Designing a minibinder against a bacterial DUF1997 protein

The target is a DUF1997 domain-containing protein from bacteria, possibly one domain of it: MFFNLSSFIRLKSLDGCRLTIGSFPPFLYDSRGGGGIARITFLGDKRLVSLKFDPYEFSIPSLNWRTSKFLGLPIPPGLEINMVLDKLEGTIDRDSGEVLLDFEARFILKIFNFWEFPKLIVSTSLSTGHVVSNLHDIKGQPLNNEEISRLVGVAVIPPTGNMFLDRFLGLPNEAMASLECEIKEGEVL

The starting minibinder is: QIDELFEHFMIFRSAYIELRNAEDNDDDDDDDDERRRRRLLRRLRRAYRRLIRLFLRIARQLRRQ

Predicted complex (target, then binder):
């Protein structure tokens, strides 16, 4: 008697991402090297795939001078935003290529790896659909023939309780992400 | 110093907000509006370069410790 082999989904984050946070201009973000592996479960008729990533095994490259640009220039050396993933799970519709992922993370601003600020709590849905908010009107893109998608989302970032950081970023306020991802099915090796 | 950094961030933030407000309220037929937009964009770019230079200066000071 054989046990069934598990299928998995590999997500690779790509170049060409865009992020905003608080009142600052958008960052262009090269997220290559990021990603992780999710085990999958088929729902009902196998059209929908449920997936869940392990946050401790999922990689998110930092926003720093190597990965990120403001207004066509690298962000200042010494400025860094680290993202600690708490939750990434949701569904893929295999027929339409539509993706919906619940995303929870903490964003941690550091300056010269010395001045660390209170975490920013980010909770949103990332989807290939159309997202409209008070400040944003953005569209994702379903998985295409090259298995590449654009995931978009908007979160309202709550105040941190730190008077300077909250004023500096204009919290509470919206943050927006537009992420380029390759998402491929595979089998567990 | 961290206070000087925060001041430069606030100047940059202010320049960006002013540009966003100008773009939202543009009258396409008004040459003065386009000139204001260009001036605000130049101010924004200048503020960003100053911020970068400040980071580089602080980085140099930290290496001397």

All structures and binding outcomes here are computed predictions, with no experiment behind them.

Is the Y16F+F55L variant predicted to bind less or more avidly than the starting design? Far less avidly. In the starting design, binder Y16 in helix 1 rests against the target loop S23, F24 and P25, while binder F55 in helix 2 touches target P76, G78, L79, I111 and F112. The variant removes a hydroxyl from the first site and an aromatic ring from the second, and the model can no longer place it reliably. Either change could be responsible. The starting design remains the template, meaning the best design so far, on which each variant is built and against which it is judged.

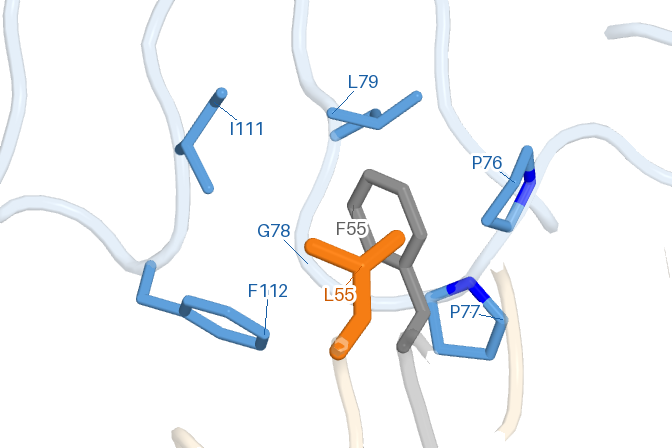
F55L beside target P76, P77, G78, L79, I111 and F112, with the old side chain gray, the new one orange and the target's residues blue. These views use one predicted model apiece and draw its polar contacts as dashes; the discussion ignores those that don't recur across predictions.

Is predicted binding preserved in the R13Y+F55V variant? No, it is greatly reduced. Binder R13 in helix 1 lies against target F24 and F168 and hydrogen bonds to the F168 backbone; tyrosine keeps only the packing on F168. Valine at 55 gives up the phenylalanine's whole patch and merely grazes target P77. The binder shifts, and its I2, L5 and F6 lose target W115, I111 and F117, respectively. Valine is probably too short for this hydrophobic site, though the missing hydrogen bond may matter too.

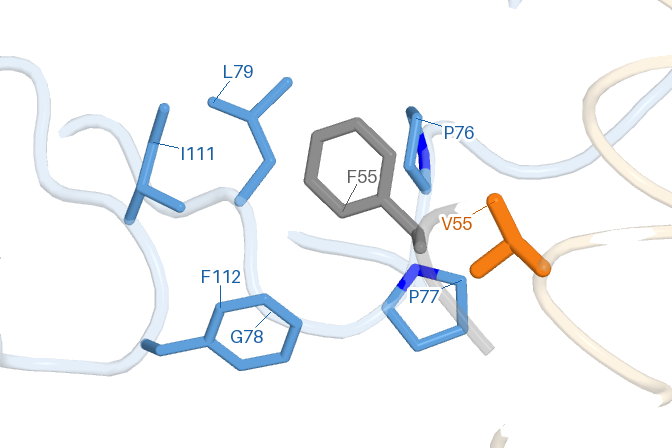
F55V with target P76, P77, G78, L79, I111 and F112.

Does F9V+F12M improve predicted binding, or is it a liability? It's a liability. Both changes are in helix 1. Valine at 9 keeps the contact with target F168 and adds F24, but methionine at 12 holds only target F70, where phenylalanine also reaches F24 and L71. Binder F6 also loses target F117, M10 loses F168, and R13 loses its backbone hydrogen bond. Removing both rings seems to loosen the helix against this aromatic surface, though their separate effects are unknown.

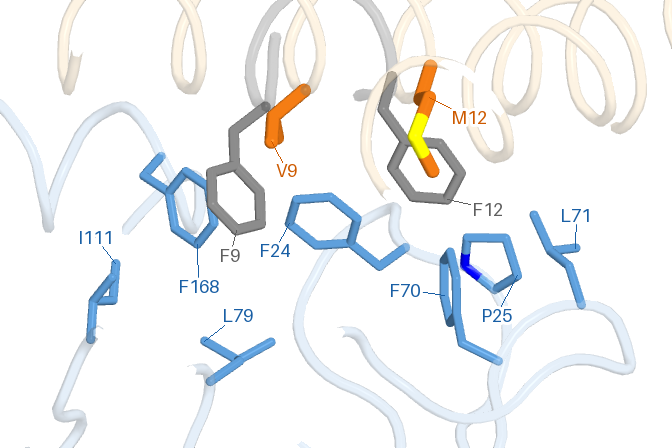
F9V and F12M among target F24, P25, F70, L71, L79, I111 and F168.

Is F9Y+A59I something I'd regret ordering, going by the predictions? Probably; binding gets worse. Tyrosine at 9 meets target F168 just as phenylalanine does. Isoleucine at 59, late in helix 2, keeps alanine's contact with target F112 and adds P77. The only contact lost is between binder F6 and target F117. Placing a hydroxyl in greasy surroundings could be costly, but this pair alone cannot show which change is at fault.

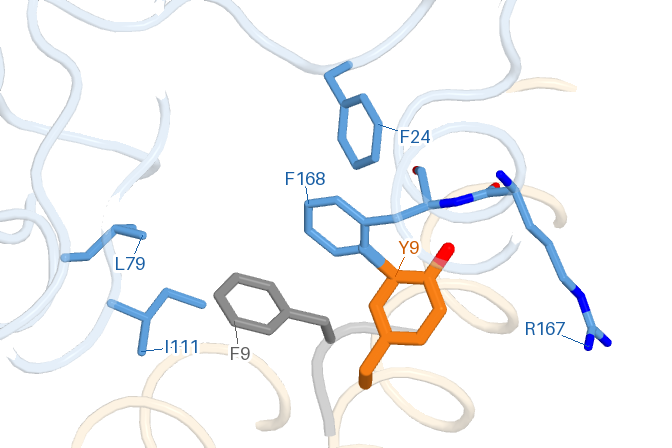
F9Y with target F24, L79, I111, R167 and F168.

Is the Y16W+I52R variant expected to be a stronger binder? No, it binds about as well in the model. Tryptophan at 16 covers the same target residues, S23, F24 and P25, and adds a hydrogen bond to the S23 backbone. Arginine at 52, in helix 2, preserves isoleucine's packing on target L73 and P76 and bonds to the P74 backbone. New hydrogen bonds need not bring a net gain, perhaps because the groups forming them must first shed water. Neither change is kept.

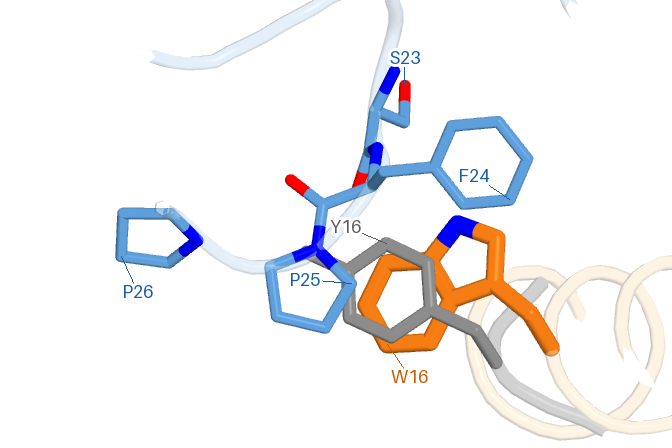
Y16W beside target S23, F24, P25 and P26.

Does the L5I+R20K variant bind less or more avidly than the template in the model? More avidly. Isoleucine at 5, early in helix 1, touches target I111 as leucine does. Farther along that helix, lysine at 20 settles against target S23, whereas arginine has no lasting partner. Binder F12 also gains target F168, and Y16 gains a hydrogen bond to the F24 backbone. These conservative changes may seat the helix better, though neither can be credited alone. Both go into the template.

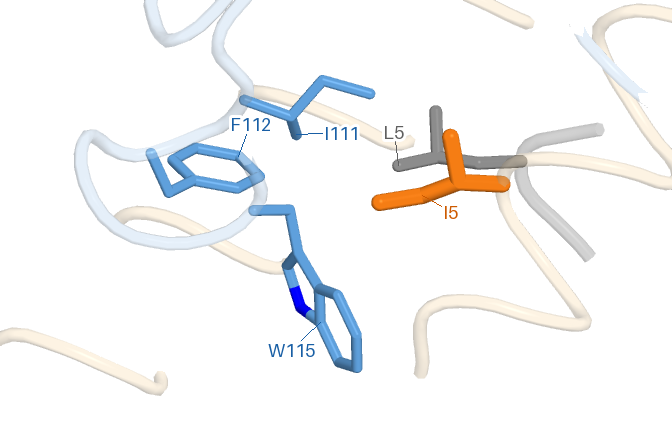
L5I with target I111, F112 and W115.

Is modelled binding preserved in the A59Q variant? Yes, essentially preserved. In the current template, binder A59 only brushes target F112, and the longer glutamine packs against it. The position appears to have room for a polar side chain, but the fuller contact brings no clear benefit, so alanine stays.

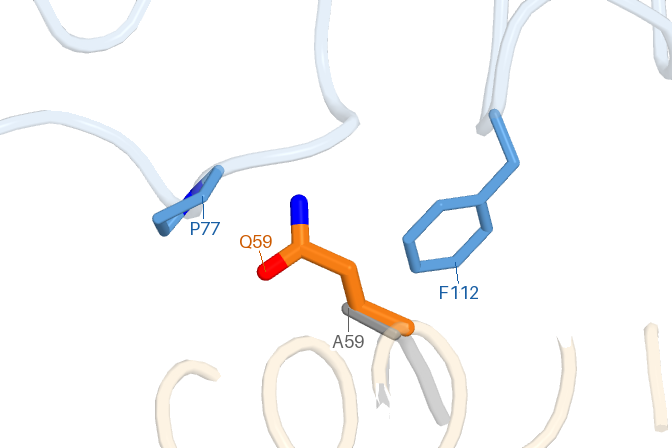
A59Q near target P77 and F112.

Does A59I by itself help predicted binding, or hurt it? Neither; it's neutral. Isoleucine reaches target P77 and F112, while binder M10 loses target R167, and the template is unchanged. This result points to F9Y as the likelier cause of the decline with F9Y+A59I, although that pair was built on an earlier template.

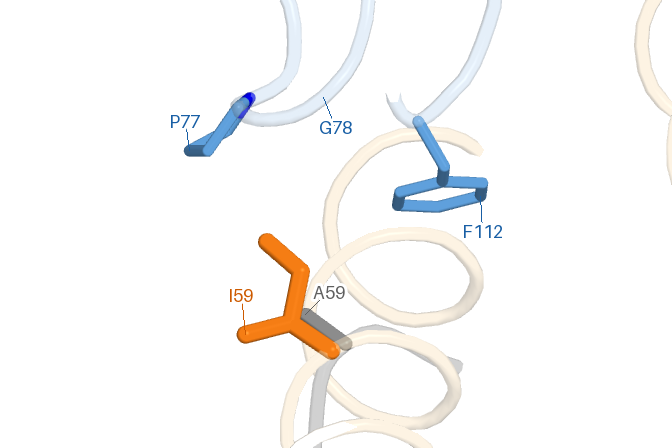
A59I near target P77, G78 and F112.

Would the predictions make me regret ordering Y48D+F55Y? Very probably; binding gets much worse. Binder Y48 in helix 2 lies across target F70, L71, L73 and P76 and hydrogen bonds to the P74 backbone. Aspartate replaces that broad ring with a short, charged group, while tyrosine at 55 brings a hydroxyl to the hydrophobic patch around target L79 and I111. Either could be disruptive, and with no dependable arrangement of the complex, there are no new contacts to inspect.

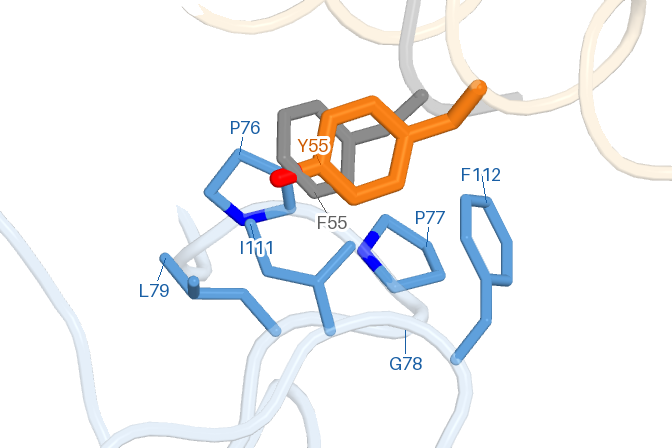
F55Y with target P76, P77, G78, L79, I111 and F112.

Is the L56F+A59Y variant a stronger binder in the model? No, it's a weaker one. Phenylalanine at 56, in helix 2, touches target P77 just as leucine does, and tyrosine at 59 packs against target F112. Meanwhile binder Y48 loses its hydrogen bond to the target P74 backbone. The added bulk finds no new partners and may nudge the helix away from its best fit.

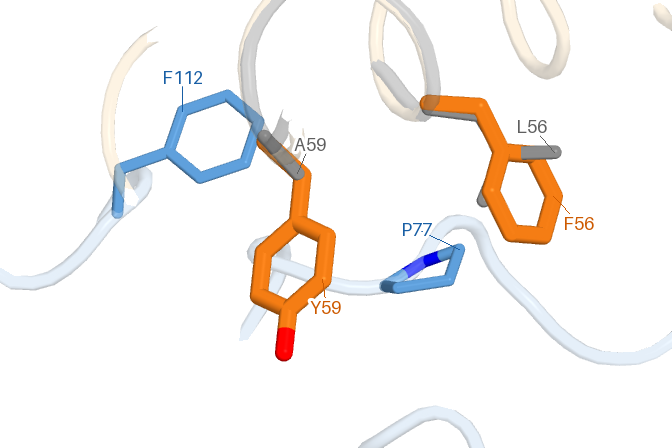
L56F and A59Y beside target P77 and F112.

Would you expect the Y16N variant to bind less or more avidly than the template? More avidly, the model predicts. Asparagine gives up tyrosine's packing on target S23 and P25 and its bond to the F24 backbone. It still touches F24 and bonds to the S23 backbone, and it adds a hydrogen bond to the S23 side chain. Binder R13 also regains contact with target F24. A compact amide seems to match this serine better than a large ring does. Y16N joins the template.

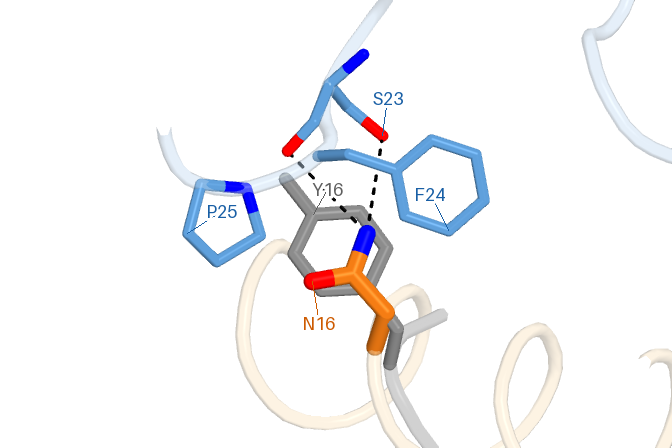
Y16N with target S23, F24 and P25.

Does predicted binding survive the F6V change? Yes, it is essentially preserved. Binder F6 in helix 1 touches target F117 and F164, and valine retains only F164. The contact with F117 therefore looks dispensable in this template. With nothing gained, phenylalanine stays.

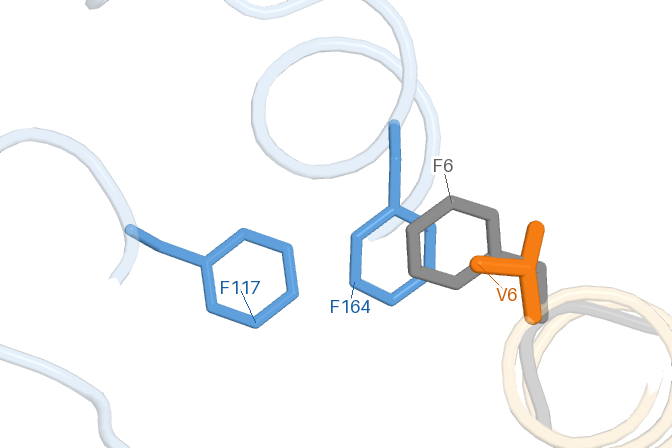
F6V beside target F117 and F164.

Is F55P an improvement or a liability for predicted binding? It's a severe liability. Proline removes the ring that spans target P76, G78, L79, I111 and F112, and the model finds no trustworthy placement for the binder. Proline also lacks the backbone NH that helical hydrogen bonding needs, so the result may reflect a distorted helix 2 as well as lost packing.

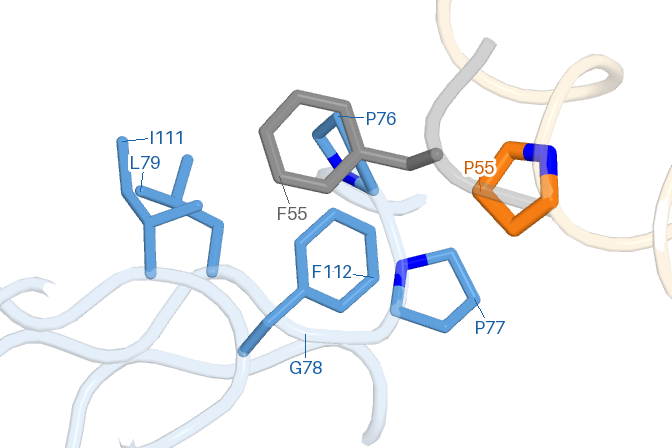
F55P with target P76, P77, G78, L79, I111 and F112.

Is Y48R an order I'd regret, judging by the model? Very likely; predicted binding falls sharply. The variant has no convincing bound position, and here a single change is responsible. Arginine can donate hydrogen bonds, but its flexible, charged side chain is probably a poor substitute for a ring against target F70, L71, L73 and P76.

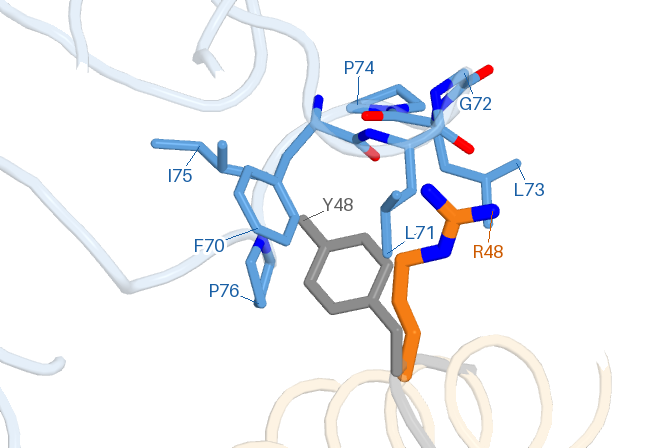
Y48R, laid onto the earlier design's pose, with target F70, L71, G72, L73, P74, I75 and P76.

Is the F9M+R45V variant predicted to be a stronger binder? Yes, stronger. In this template binder F9 touches target L79, F164 and F168; methionine lets go of L79 and keeps the two rings. Position 45 in helix 2 only skims target L71, whether it is arginine or valine. Elsewhere, binder I2 gains target I111 and F6 gains W115. Flexible methionine may let the start of helix 1 settle closer, but a contribution from R45V cannot be excluded. Both changes are carried forward.

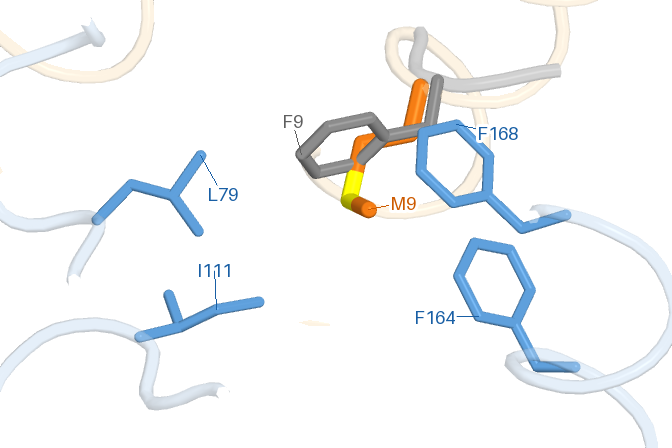
F9M among target L79, I111, F164 and F168.

Is the Y48F variant modelled to bind less or more avidly than the template? About equally avidly. Phenylalanine loses the hydrogen bond to the target P74 backbone and the contact with L71, but keeps F70, L73 and P76 and adds I75. Set beside Y48R, this suggests that the ring matters much more than the hydroxyl. The template keeps tyrosine.

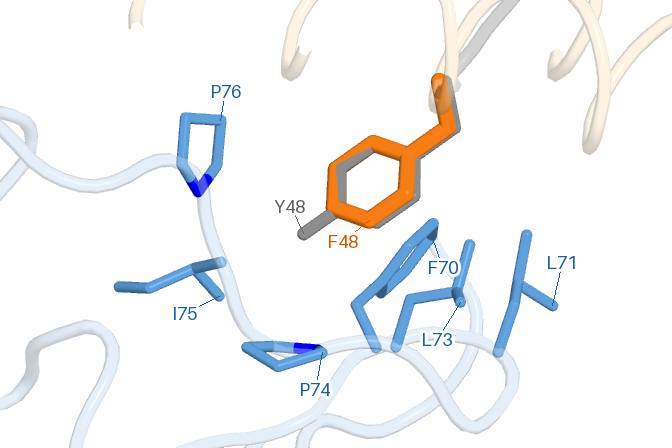
Y48F with target F70, L71, L73, P74, I75 and P76.

Is predicted binding preserved in the F6W variant? No, it's reduced. Binder F6 now touches target W115, F117 and F164, but tryptophan keeps only F164. Binder I2 also loses target I111, and M10 loses F168. Since the smaller valine is tolerated on an earlier template, the likely problem is excess bulk that disturbs the neighbors' packing.

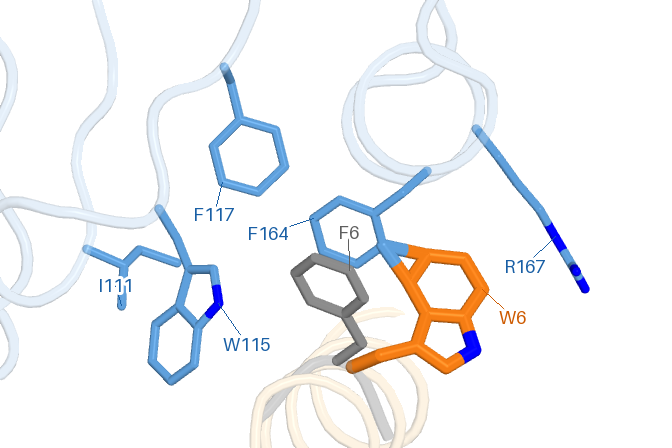
F6W with target I111, W115, F117, F164 and R167.

The best design overall carries L5I+F9M+Y16N+R20K+R45V. Its interface is modelled with confidence, and it is predicted to bind far better than the starting design.

Its sequence is: QIDEIFEHMMIFRSANIELKNAEDNDDDDDDDDERRRRRLLRRLVRAYRRLIRLFLRIARQLRRQ

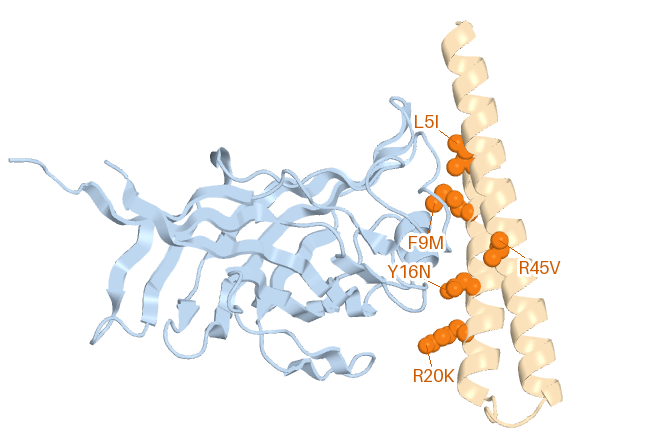
The whole final complex, with the target pale blue, the binder pale orange and the side chains that differ from the start as orange spheres.

The predictions favor a binder that covers this target's hydrophobic surface with both helices. In helix 2, they favor an aromatic ring at 48, tyrosine or phenylalanine, against the target loop from F70 to P76, and phenylalanine at 55 against target P76, G78, L79, I111 and F112. Every variant that replaces F55 fares far worse, although only proline is tried alone. Position 59 accepts alanine, glutamine or isoleucine.

In helix 1, the favored design sets the nonpolar I2, I5, F6, M9, M10 and F12 against target F24, F70, I111, F114, W115, F117, F164 and F168, with valine apparently sufficient at 6. Binder R13 bonds to the backbone of target R167 and F168. At target S23, the predictions favor a small hydrogen-bonding asparagine at 16, with K20 alongside.

The changes to avoid are a charged side chain at 48, proline at 55 and tryptophan at 6. Evidence from paired changes also argues against tyrosine at 9, replacing F12 or R13, and placing large rings at both 56 and 59.